# Editing a nanobody against an ArsR family regulator

The target is a DNA-binding transcriptional regulator of the ArsR family from Micrococcaceae.

Target sequence, possibly one domain of the protein: MPERERSELVITDAQAIRAMAHRLRLEVIDELFASQTPATATELAHRFGGTPSAMSYHLRALEKWGFVQRSSGTDGTDQRERRWQATAQSVRVGEGVAASALLGSTLIEIQFGQVLDRINAAMRQVNLVGEKGSPSMFISTTKLKLSESQRKLFAEDYQTLVDKYRQLGEDSDQQASYLHTVFVPDDPGEVSTEDSPS

Starting nanobody, numbered sequentially along the chain: QVQLQESGGGLVQAGGSLRLSCAASGNTSSINIMGWYRQAPGKERELVAGINSGGILQYADSVKGRFTISRDNAKNTVYLQMNSLKPEDTAVYYCAVGRSSGMNSPSYYDYWGQGTQVTVSS

A model of the two together, with the target as the first chain:
């Protein structure tokens, strides 16, 4: 029986960020981490596009970096029948150097493209079957006036809230929802509580 | 062969901090993953934290936000900074290293230290 402690991956290297900056790789990460259910390259290609061989290539690239792993022992005669699973329950980009590398990659552009695609698909579903037949969706924009220390506390509270609901939904067969959150400063030039070196 | 030397364990009050170190020596050129596992009496050895050469860190949910793993490749040394310690963190902590890219199972680690006791009093 595999011993899998509940855990989180933290990405701190620019090359790892660049390795995940691909549409199919992000879809696979989102799916496998959310479901915690092993899947084959063929199943993933059917859901997210590409051929099974192209998906196998992406899965092996993700395996090299430690995002995914083979779930079964020695079934090994057909790569498309091999099952792949997440190596952890959650993944995030670490602070500092990794944030700088994120700004220099296509990852942000791919992620926001996916957000727009998901919004458009939800709106098409509402148009086809009406609001009662569609999953709930909301979009919110709020301006928060926080000190630097309050921004850090907000980020911690937010992560705690998300972790609570992620754990509650684990092993559920409920329909998944994507949560996309962006928290950015309104005025990046202001240093409210620290002296600048002169 | 690889030899592992752990240090930094001990007795600490709840809310306190400890820093564990583990130096690897010998034939270290193929080490990819370095990590910490712990085992409390009557329990299975469980992941605490791991780090691979690709800059991917892995933390058990029970310690994320409180523990930080880091490595010094020049010294072949892995560190575990443990803050905000709780009585449930009491265990023997084992350093481990391996050639695998995965970190989330004891079977991925080729060499293990002898362990160091961490005791957190309430």
């Amino acid at each position: 029986m595999p011993e899998r402690e509940r855990s989180e991956l933290v990405i701190t290297d620019a090359q790892a960020i660049r390795a995940m900056a691909h549409r199919l790789r992000l879809e696979v990460i989102d799916e496998l981490f959310a479901s915690q259910t092993p899947a084959t390259a063929t199943e993933l290609a059917h859901r997210f596009g590409g051929t099974p061989s192209a998906m196998s290539y992406h899965l092996r690239a993700l395996e090299k970096w430690g995002f995914v792993q083979r779930s079964s022992g020695t079934d090994g005669t057909d790569q498309r029948e091999r099952r792949w699973q997440a190596t952890a329950q959650s993944v995030r980009v670490g602070e500092g150097v990794a944030a700088s590398a994120l700004l220099g990659s296509t990852l942000i552009e791919i992620q926001f493209g996916q957000v727009l695609d998901r919004i458009n698909a939800a709106m098409r579903q509402v148009n086809l079957v009406g609001e009662k037949g569609s999953p709930s969706m909301f979009i919110s924009t709020t301006k928060l006036k926080l000190s630097e220390s309050q921004r850090k506390l907000f980020a911690e509270d937010y992560q705690t809230l998300v972790d609570k609901y992620r754990q509650l939904g684990e092993d559920s067969d409920q329909q998944a929802s994507y949560l996309h959150t962006v928290f950015v400063p309104d005025d990046p030039g202001e240093v409210s509580t620290e002296d600048s070196p002169s | 062969q690889v030899q592992l030397q752990e240090s930094g364990g001990g007795l600490v009050q709840a809310g306190g901090s400890l820093r564990l170190s583990c130096a690897a020596s010998g034939n270290t050129s193929s080490i990819n993953i370095m990590g910490w596992y712990r085992q409390a009496p009557g329990k299975e050895r469980e992941l605490v934290a791991g780090i691979n050469s690709g800059g991917i860190l892995q933390y058990a949910d029970s310690v994320k936000g409180r523990f930080t793993i880091s490595r010094d490749n020049a010294k072949n040394t892995v560190y575990l900074q443990m803050n905000s310690l709780k009585p449930e963190d009491t265990a023997v902590y084992y350093c481990a290293v391996g050639r695998s890219s995965g970190m989330n199972s004891p079977s991925y680690y080729d060499y293990w230290g002898q362990g160091t006791q961490v005791t957190v009093s309430s």

All structures and outcomes here are computed rather than measured, with each effect inferred by comparing predicted interfaces.

## Trial 1: Y59D

Is Y59D predicted to bind at least as well as the starting design? No, it falls far short. In the binder's CDR2, Y59 forms a backbone hydrogen bond with target E8 and packs against target V10. Aspartate gives up the aromatic surface and brings negative charge near E8, which may explain why the variant has no reliable pose.

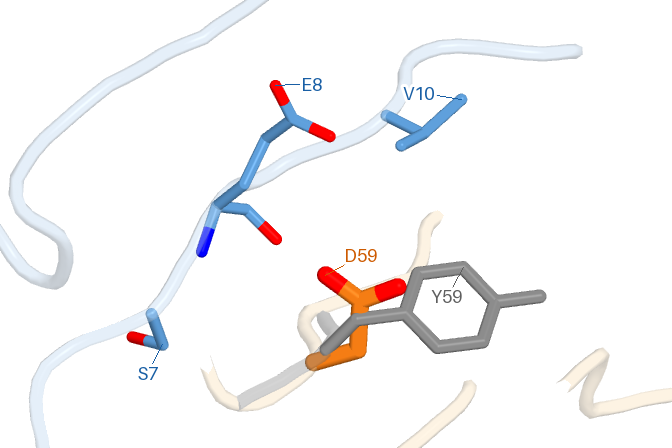
Y59D is laid onto the earlier pose near target S7, E8 and V10, with the old side chain gray, the new one orange and target residues blue. Each close-up shows one of several predicted models, with close polar atoms joined by dashes; a bond that most other predictions lack is treated as absent in the text.

## Trial 2: L57I/Y59R

Is L57I/Y59R bad news for binding? Yes, predicted binding suffers. Like leucine, binder I57 pairs its backbone with target V10 and rests against target T12. Binder R59 keeps the backbone bond to target E8 and adds a salt bridge with it, but binder K64 loses its own bridge to E8. The arginine also gives up the V10 packing and sits near the like charge of target R92. That looks like a poor trade, although neither edit is tested alone.

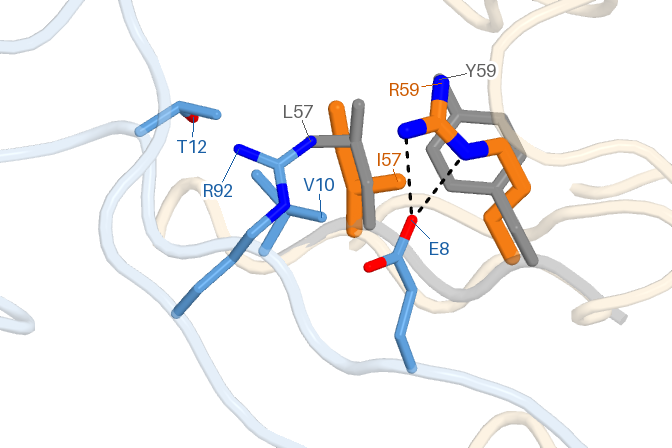
L57I/Y59R is shown with target E8, V10, T12 and R92.

## Trial 3: Y59D/N104Q

What is the verdict on Y59D/N104Q? It is predicted to be highly detrimental. Binder N104, in CDR3, hydrogen-bonds to the backbone of target T87, and glutamine places the same amide farther out. The variant cannot be placed with confidence, but Y59D does that by itself, so little is learned about position 104.

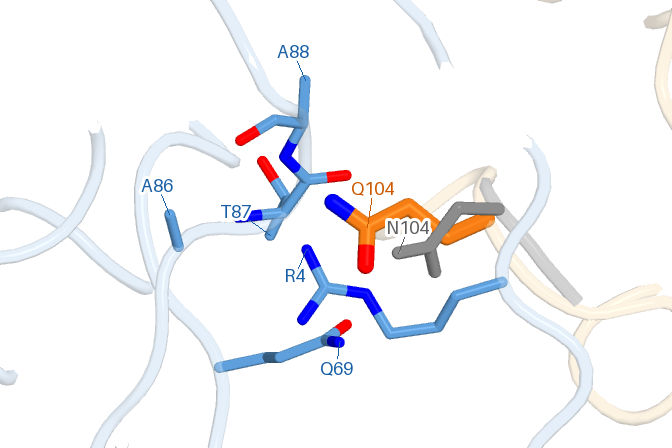
N104Q is laid onto the earlier pose near target R4, Q69, A86, T87 and A88.

## Trial 4: G54Q/S101R

What does G54Q/S101R do to binding? It severely impairs predicted binding, leaving no dependable pose. Binder G54, in CDR2, only grazes target D13, A16 and W65, while S101, in CDR3, brushes target E63, K64 and G66. Either larger side chain might crowd the interface, and this pair cannot separate their effects.

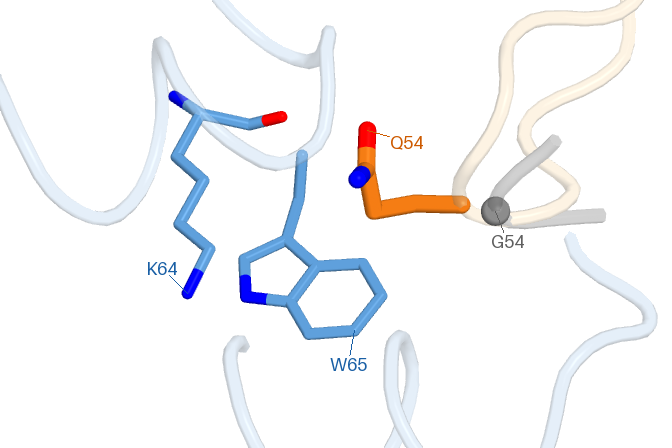
G54Q is shown with target K64 and W65.

## Trial 5: Q58S

Does Q58S increase binding, decrease it or leave it unchanged? Predicted binding decreases greatly, and the pose becomes uncertain. In the binder's CDR2, Q58 packs against target S7 and L9 and hydrogen-bonds to both S7 and the backbone of target T87. Serine is also polar, but probably too short to link these separate stretches of the target.

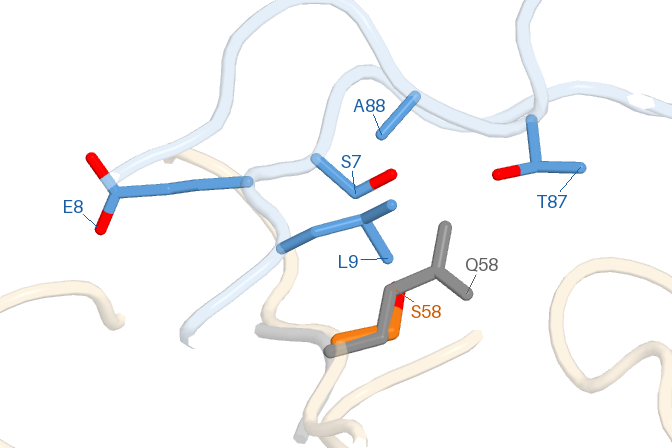
Q58S is laid onto the earlier pose near target S7, E8, L9, T87 and A88.

## Trial 6: L57T/N104Y

Does L57T/N104Y at least match the best design so far? No, its predicted binding is far poorer, with no convincing pose. Threonine offers less nonpolar surface than binder L57 for packing on target T12, and tyrosine puts a bulky ring where binder N104 bonds to the target T87 backbone. Either change could be responsible.

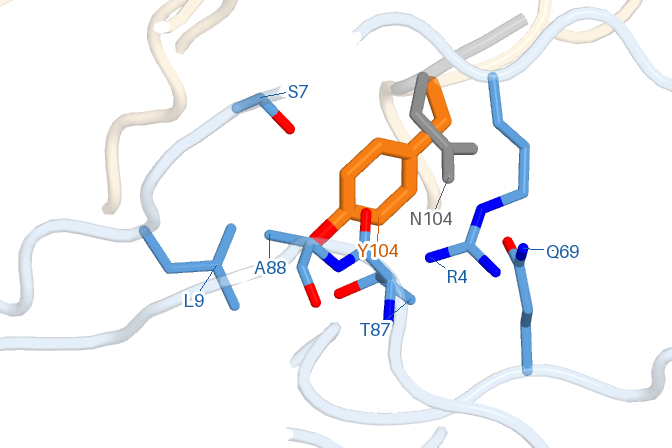
N104Y is laid onto the earlier pose near target R4, S7, L9, Q69, T87 and A88.

## Trial 7: I56L/G102P

Should I56L/G102P worry anyone hoping for tighter binding? No, predicted binding rises. In CDR2, binder I56 packs against target L9, I11 and F67, whereas leucine packs against I11, G66 and F67, still suiting this nonpolar patch. In CDR3, binder G102 has no lasting contact, while proline meets target T87 and may stiffen the loop. The credit cannot be divided, and both edits carry forward into the new best design so far.

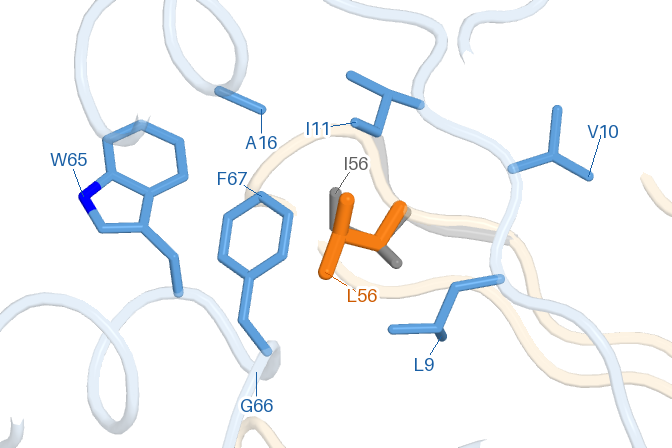
I56L is shown with target L9, V10, I11, A16, W65, G66 and F67.

## Trial 8: S101R

How should S101R alone be judged? It is strongly detrimental in the prediction, which finds no trustworthy pose. Binder S101 now hydrogen-bonds to the backbone of target K64. Arginine may be too long for that close approach, and it brings positive charge toward a lysine. It could thus account for trial 4, although that does not show G54Q to be harmless.

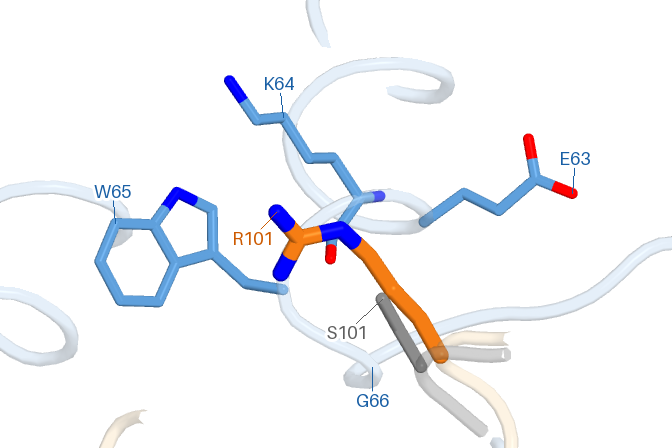
S101R is laid onto the earlier pose near target E63, K64, W65 and G66.

## Trial 9: L57Y/N104E

How does L57Y/N104E affect binding? Predicted binding is badly impaired, and no clear pose emerges. Binder N104 now hydrogen-bonds to target Q69 as well as the T87 backbone, and packs against T87. Glutamate is longer and lacks the amide's hydrogen-bond donor. Tyrosine at binder position 57 might also disturb the pairing with target V10, so the cause remains open.

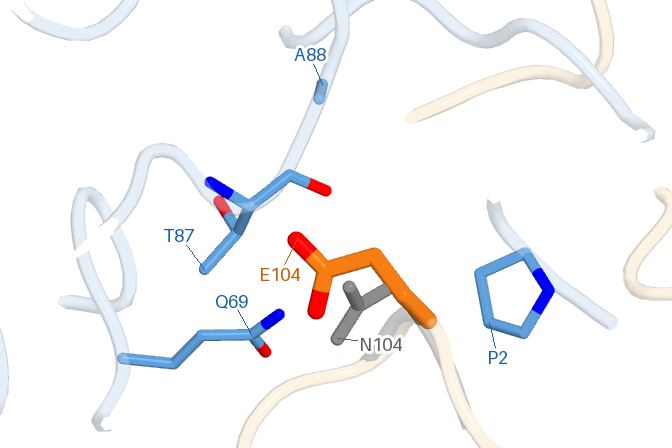
N104E is laid onto the earlier pose near target P2, Q69, T87 and A88.

## Trial 10: S100N

With S100N, is binding increased, decreased or unchanged? It is predicted to increase. Neither serine nor asparagine at this binder CDR3 position touches the target consistently. Binder S62, in the framework, gains a backbone hydrogen bond to target E5, but no direct contact explains the improvement. S100N joins I56L/G102P in the best design so far.

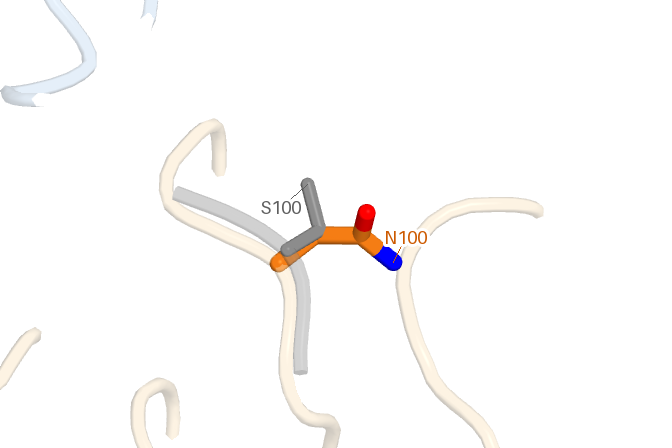
S100N is shown, with no target residue close enough to draw.

## Trial 11: R99E

Does R99E clear the bar set by the best design so far? Yes, it roughly matches it in predicted binding. Neither residue at this binder CDR3 position makes a steady target contact, which probably explains why reversing the charge matters little, even though the bond from binder S62 to target E5 disappears. The edit is not kept.

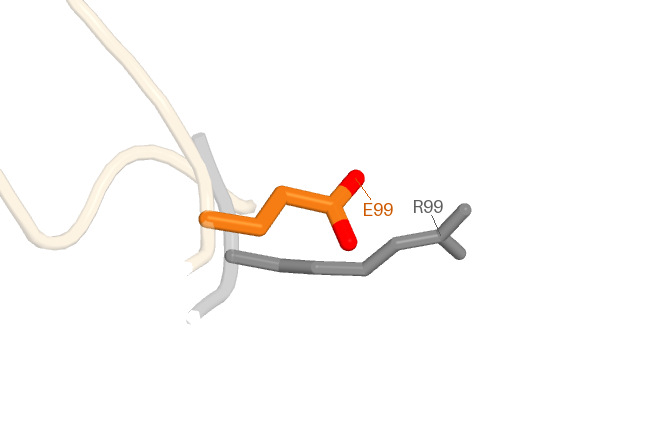
R99E is shown, with no target residue near enough to appear.

## Trial 12: N104Q

Is N104Q on its own bad news? Yes, predicted binding suffers greatly. Binder Q104 loses asparagine's contacts with target Q69 and T87 and bonds to the backbone of target E5 instead. Binder L47 gains a backbone bond to E5 and binder P102 packs on Q69, but binder A60 and S62 lose contacts with E5, and binder D61 stops packing on target S7. The extra methylene seems enough to misplace the amide and shift the surrounding interface.

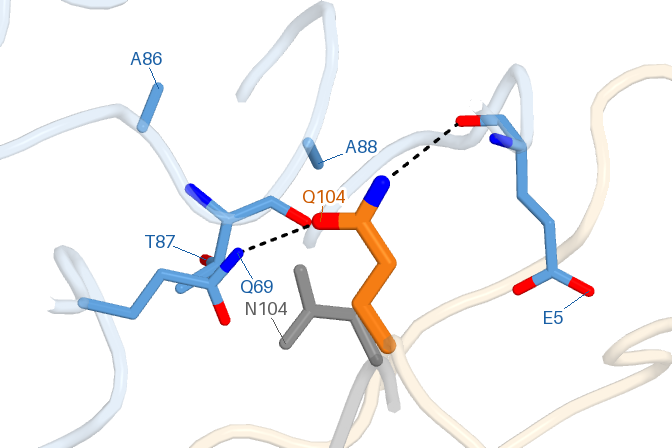
N104Q is shown with target E5, Q69, A86, T87 and A88.

## Trial 13: G55L

What is the verdict on G55L? It is predicted to be detrimental. Binder G55, in CDR2, hydrogen-bonds to target T12 through its backbone. Leucine preserves that bonding and adds packing on target D13, while binder S101 gains packing on target K64. These contacts do not explain the loss. Perhaps the loop needs glycine's backbone freedom, or a nonpolar group suits the charged D13 poorly.

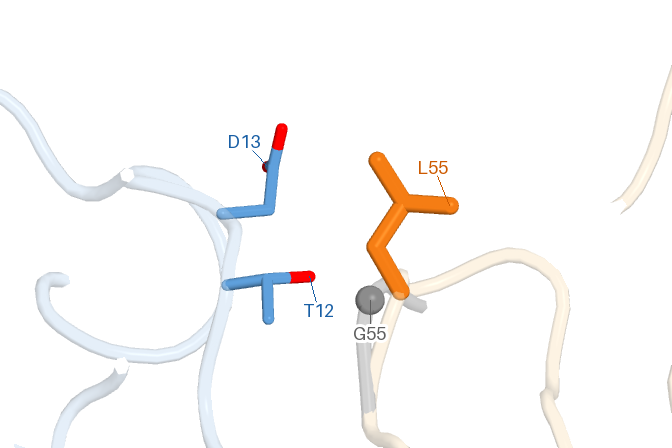
G55L is shown with target T12 and D13.

## Trial 14: G55P/L56I

What does G55P/L56I do to binding? It weakens predicted binding. Lacking an amide hydrogen, binder P55 loses the backbone-to-backbone bond with target T12, though it keeps another bond to T12 and packs on target D13. Binder L56, by now touching target L9, I11, G66 and F67, gives way to an isoleucine touching L9, A16, W65 and F67. Binder S101 again gains packing on target K64. Either the lost bond or the shifted packing could be the cost.

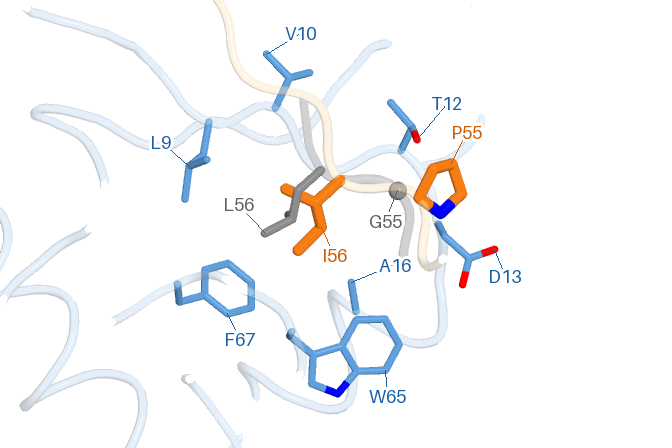
G55P/L56I is shown with target L9, V10, T12, D13, A16, W65 and F67.

## Trial 15: S101Y

Does binding go up, go down or hold steady with S101Y? It goes down sharply in the prediction, and the binder cannot be reliably placed. Tyrosine retains a hydroxyl, but probably holds it too far out to reproduce binder S101's bond to the target K64 backbone. Together with S101R, this suggests a limit on size whatever the charge.

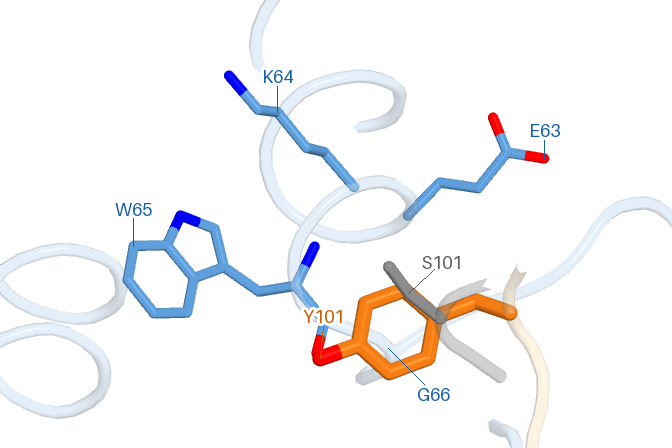
S101Y is laid onto the earlier pose near target E63, K64, W65 and G66.

## Trial 16: N104D

Is N104D expected to bind at least as well as the best design so far? No, it falls far short and lacks a credible pose. Aspartate is about the size of binder N104, but is charged and cannot donate a hydrogen bond to the backbone carbonyl of target T87. Taken with N104Q, this suggests that both length and amide chemistry matter.

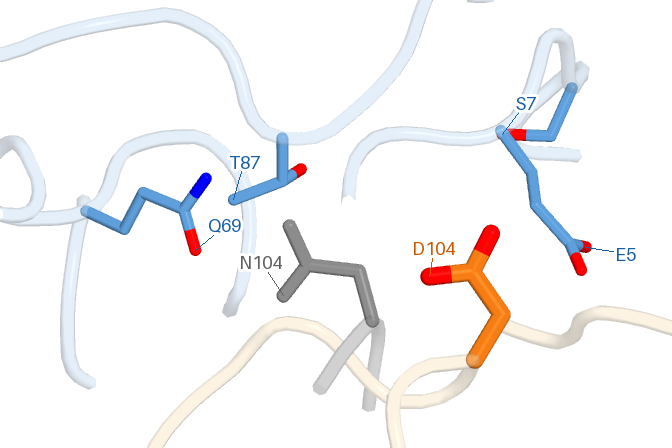
N104D is shown with target E5, S7, Q69 and T87.

## Trial 17: G55P/P102G

Does G55P/P102G spell trouble for binding? Yes, predicted binding suffers heavily, and the pose is unresolved. Proline at binder position 55 removes a backbone donor facing target T12. Binder P102 only skims target E63, G66, V68 and T87 in the best design so far, so glycine may cost more in loop rigidity than in contact. Neither edit is isolated.

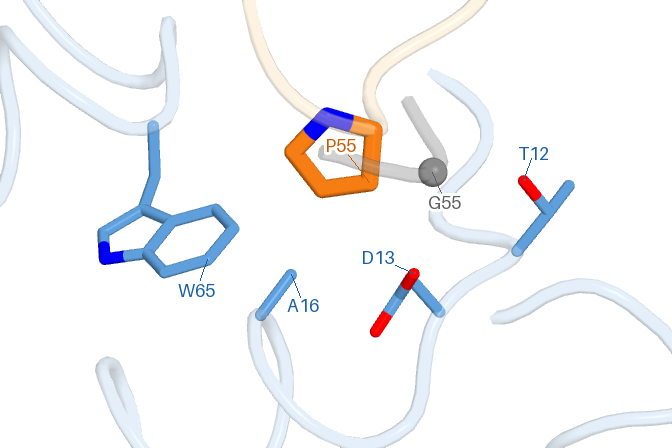
G55P is shown with target T12, D13, A16 and W65.

## Trial 18: P102E

How does P102E fare? It is very detrimental to predicted binding, with no well-defined pose. Binder P102 makes only light contact, but glutamate removes its backbone constraint and puts negative charge near target E63. Either effect could contribute.

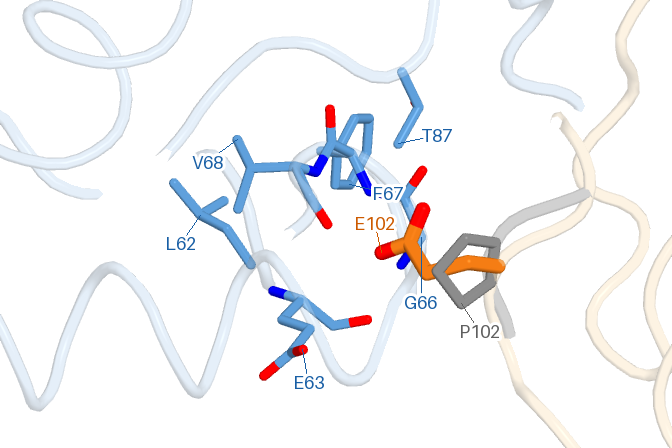
P102E is laid onto the earlier pose near target L62, E63, G66, F67, V68 and T87.

## What the target wants from a binder

The best design overall comes from trial 10 and carries I56L/S100N/G102P. Its predicted binding is far better than the starting design's, and its modelled interface is moderately confident.

Final sequence: QVQLQESGGGLVQAGGSLRLSCAASGNTSSINIMGWYRQAPGKERELVAGINSGGLLQYADSVKGRFTISRDNAKNTVYLQMNSLKPEDTAVYYCAVGRNSPMNSPSYYDYWGQGTQVTVSS

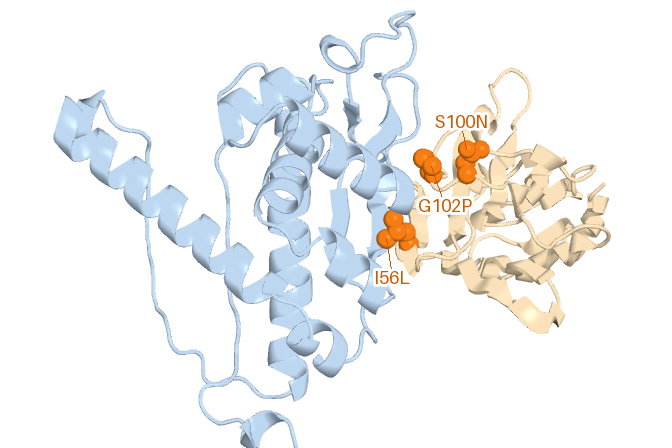
The final complex shows the target in pale blue, the binder in pale orange and the side chains that differ from the start as orange spheres.

The predictions favor a CDR2 and adjoining framework that run along the target's strand, with binder G55, L57, Y59 and D61 pairing backbones with target T12, V10, E8 and R6. On the binder, they favor glycine at 55, leucine at 56 against target L9, I11 and F67, glutamine at 58 reaching target S7 and T87, and tyrosine at 59 over target V10. Binder K64 supplies a salt bridge to target E8.

In CDR3, they favor a small serine at 101 against the target K64 backbone, proline at 102, and asparagine at 104 linking target Q69 and T87. Asparagine at 100 helps without direct contact, and position 99 tolerates a charge reversal.

The changes they disfavor in the binder are replacing G55, shortening Q58, introducing charge at 59, adding bulk at 101, putting an acid at 102 or 104, and lengthening N104.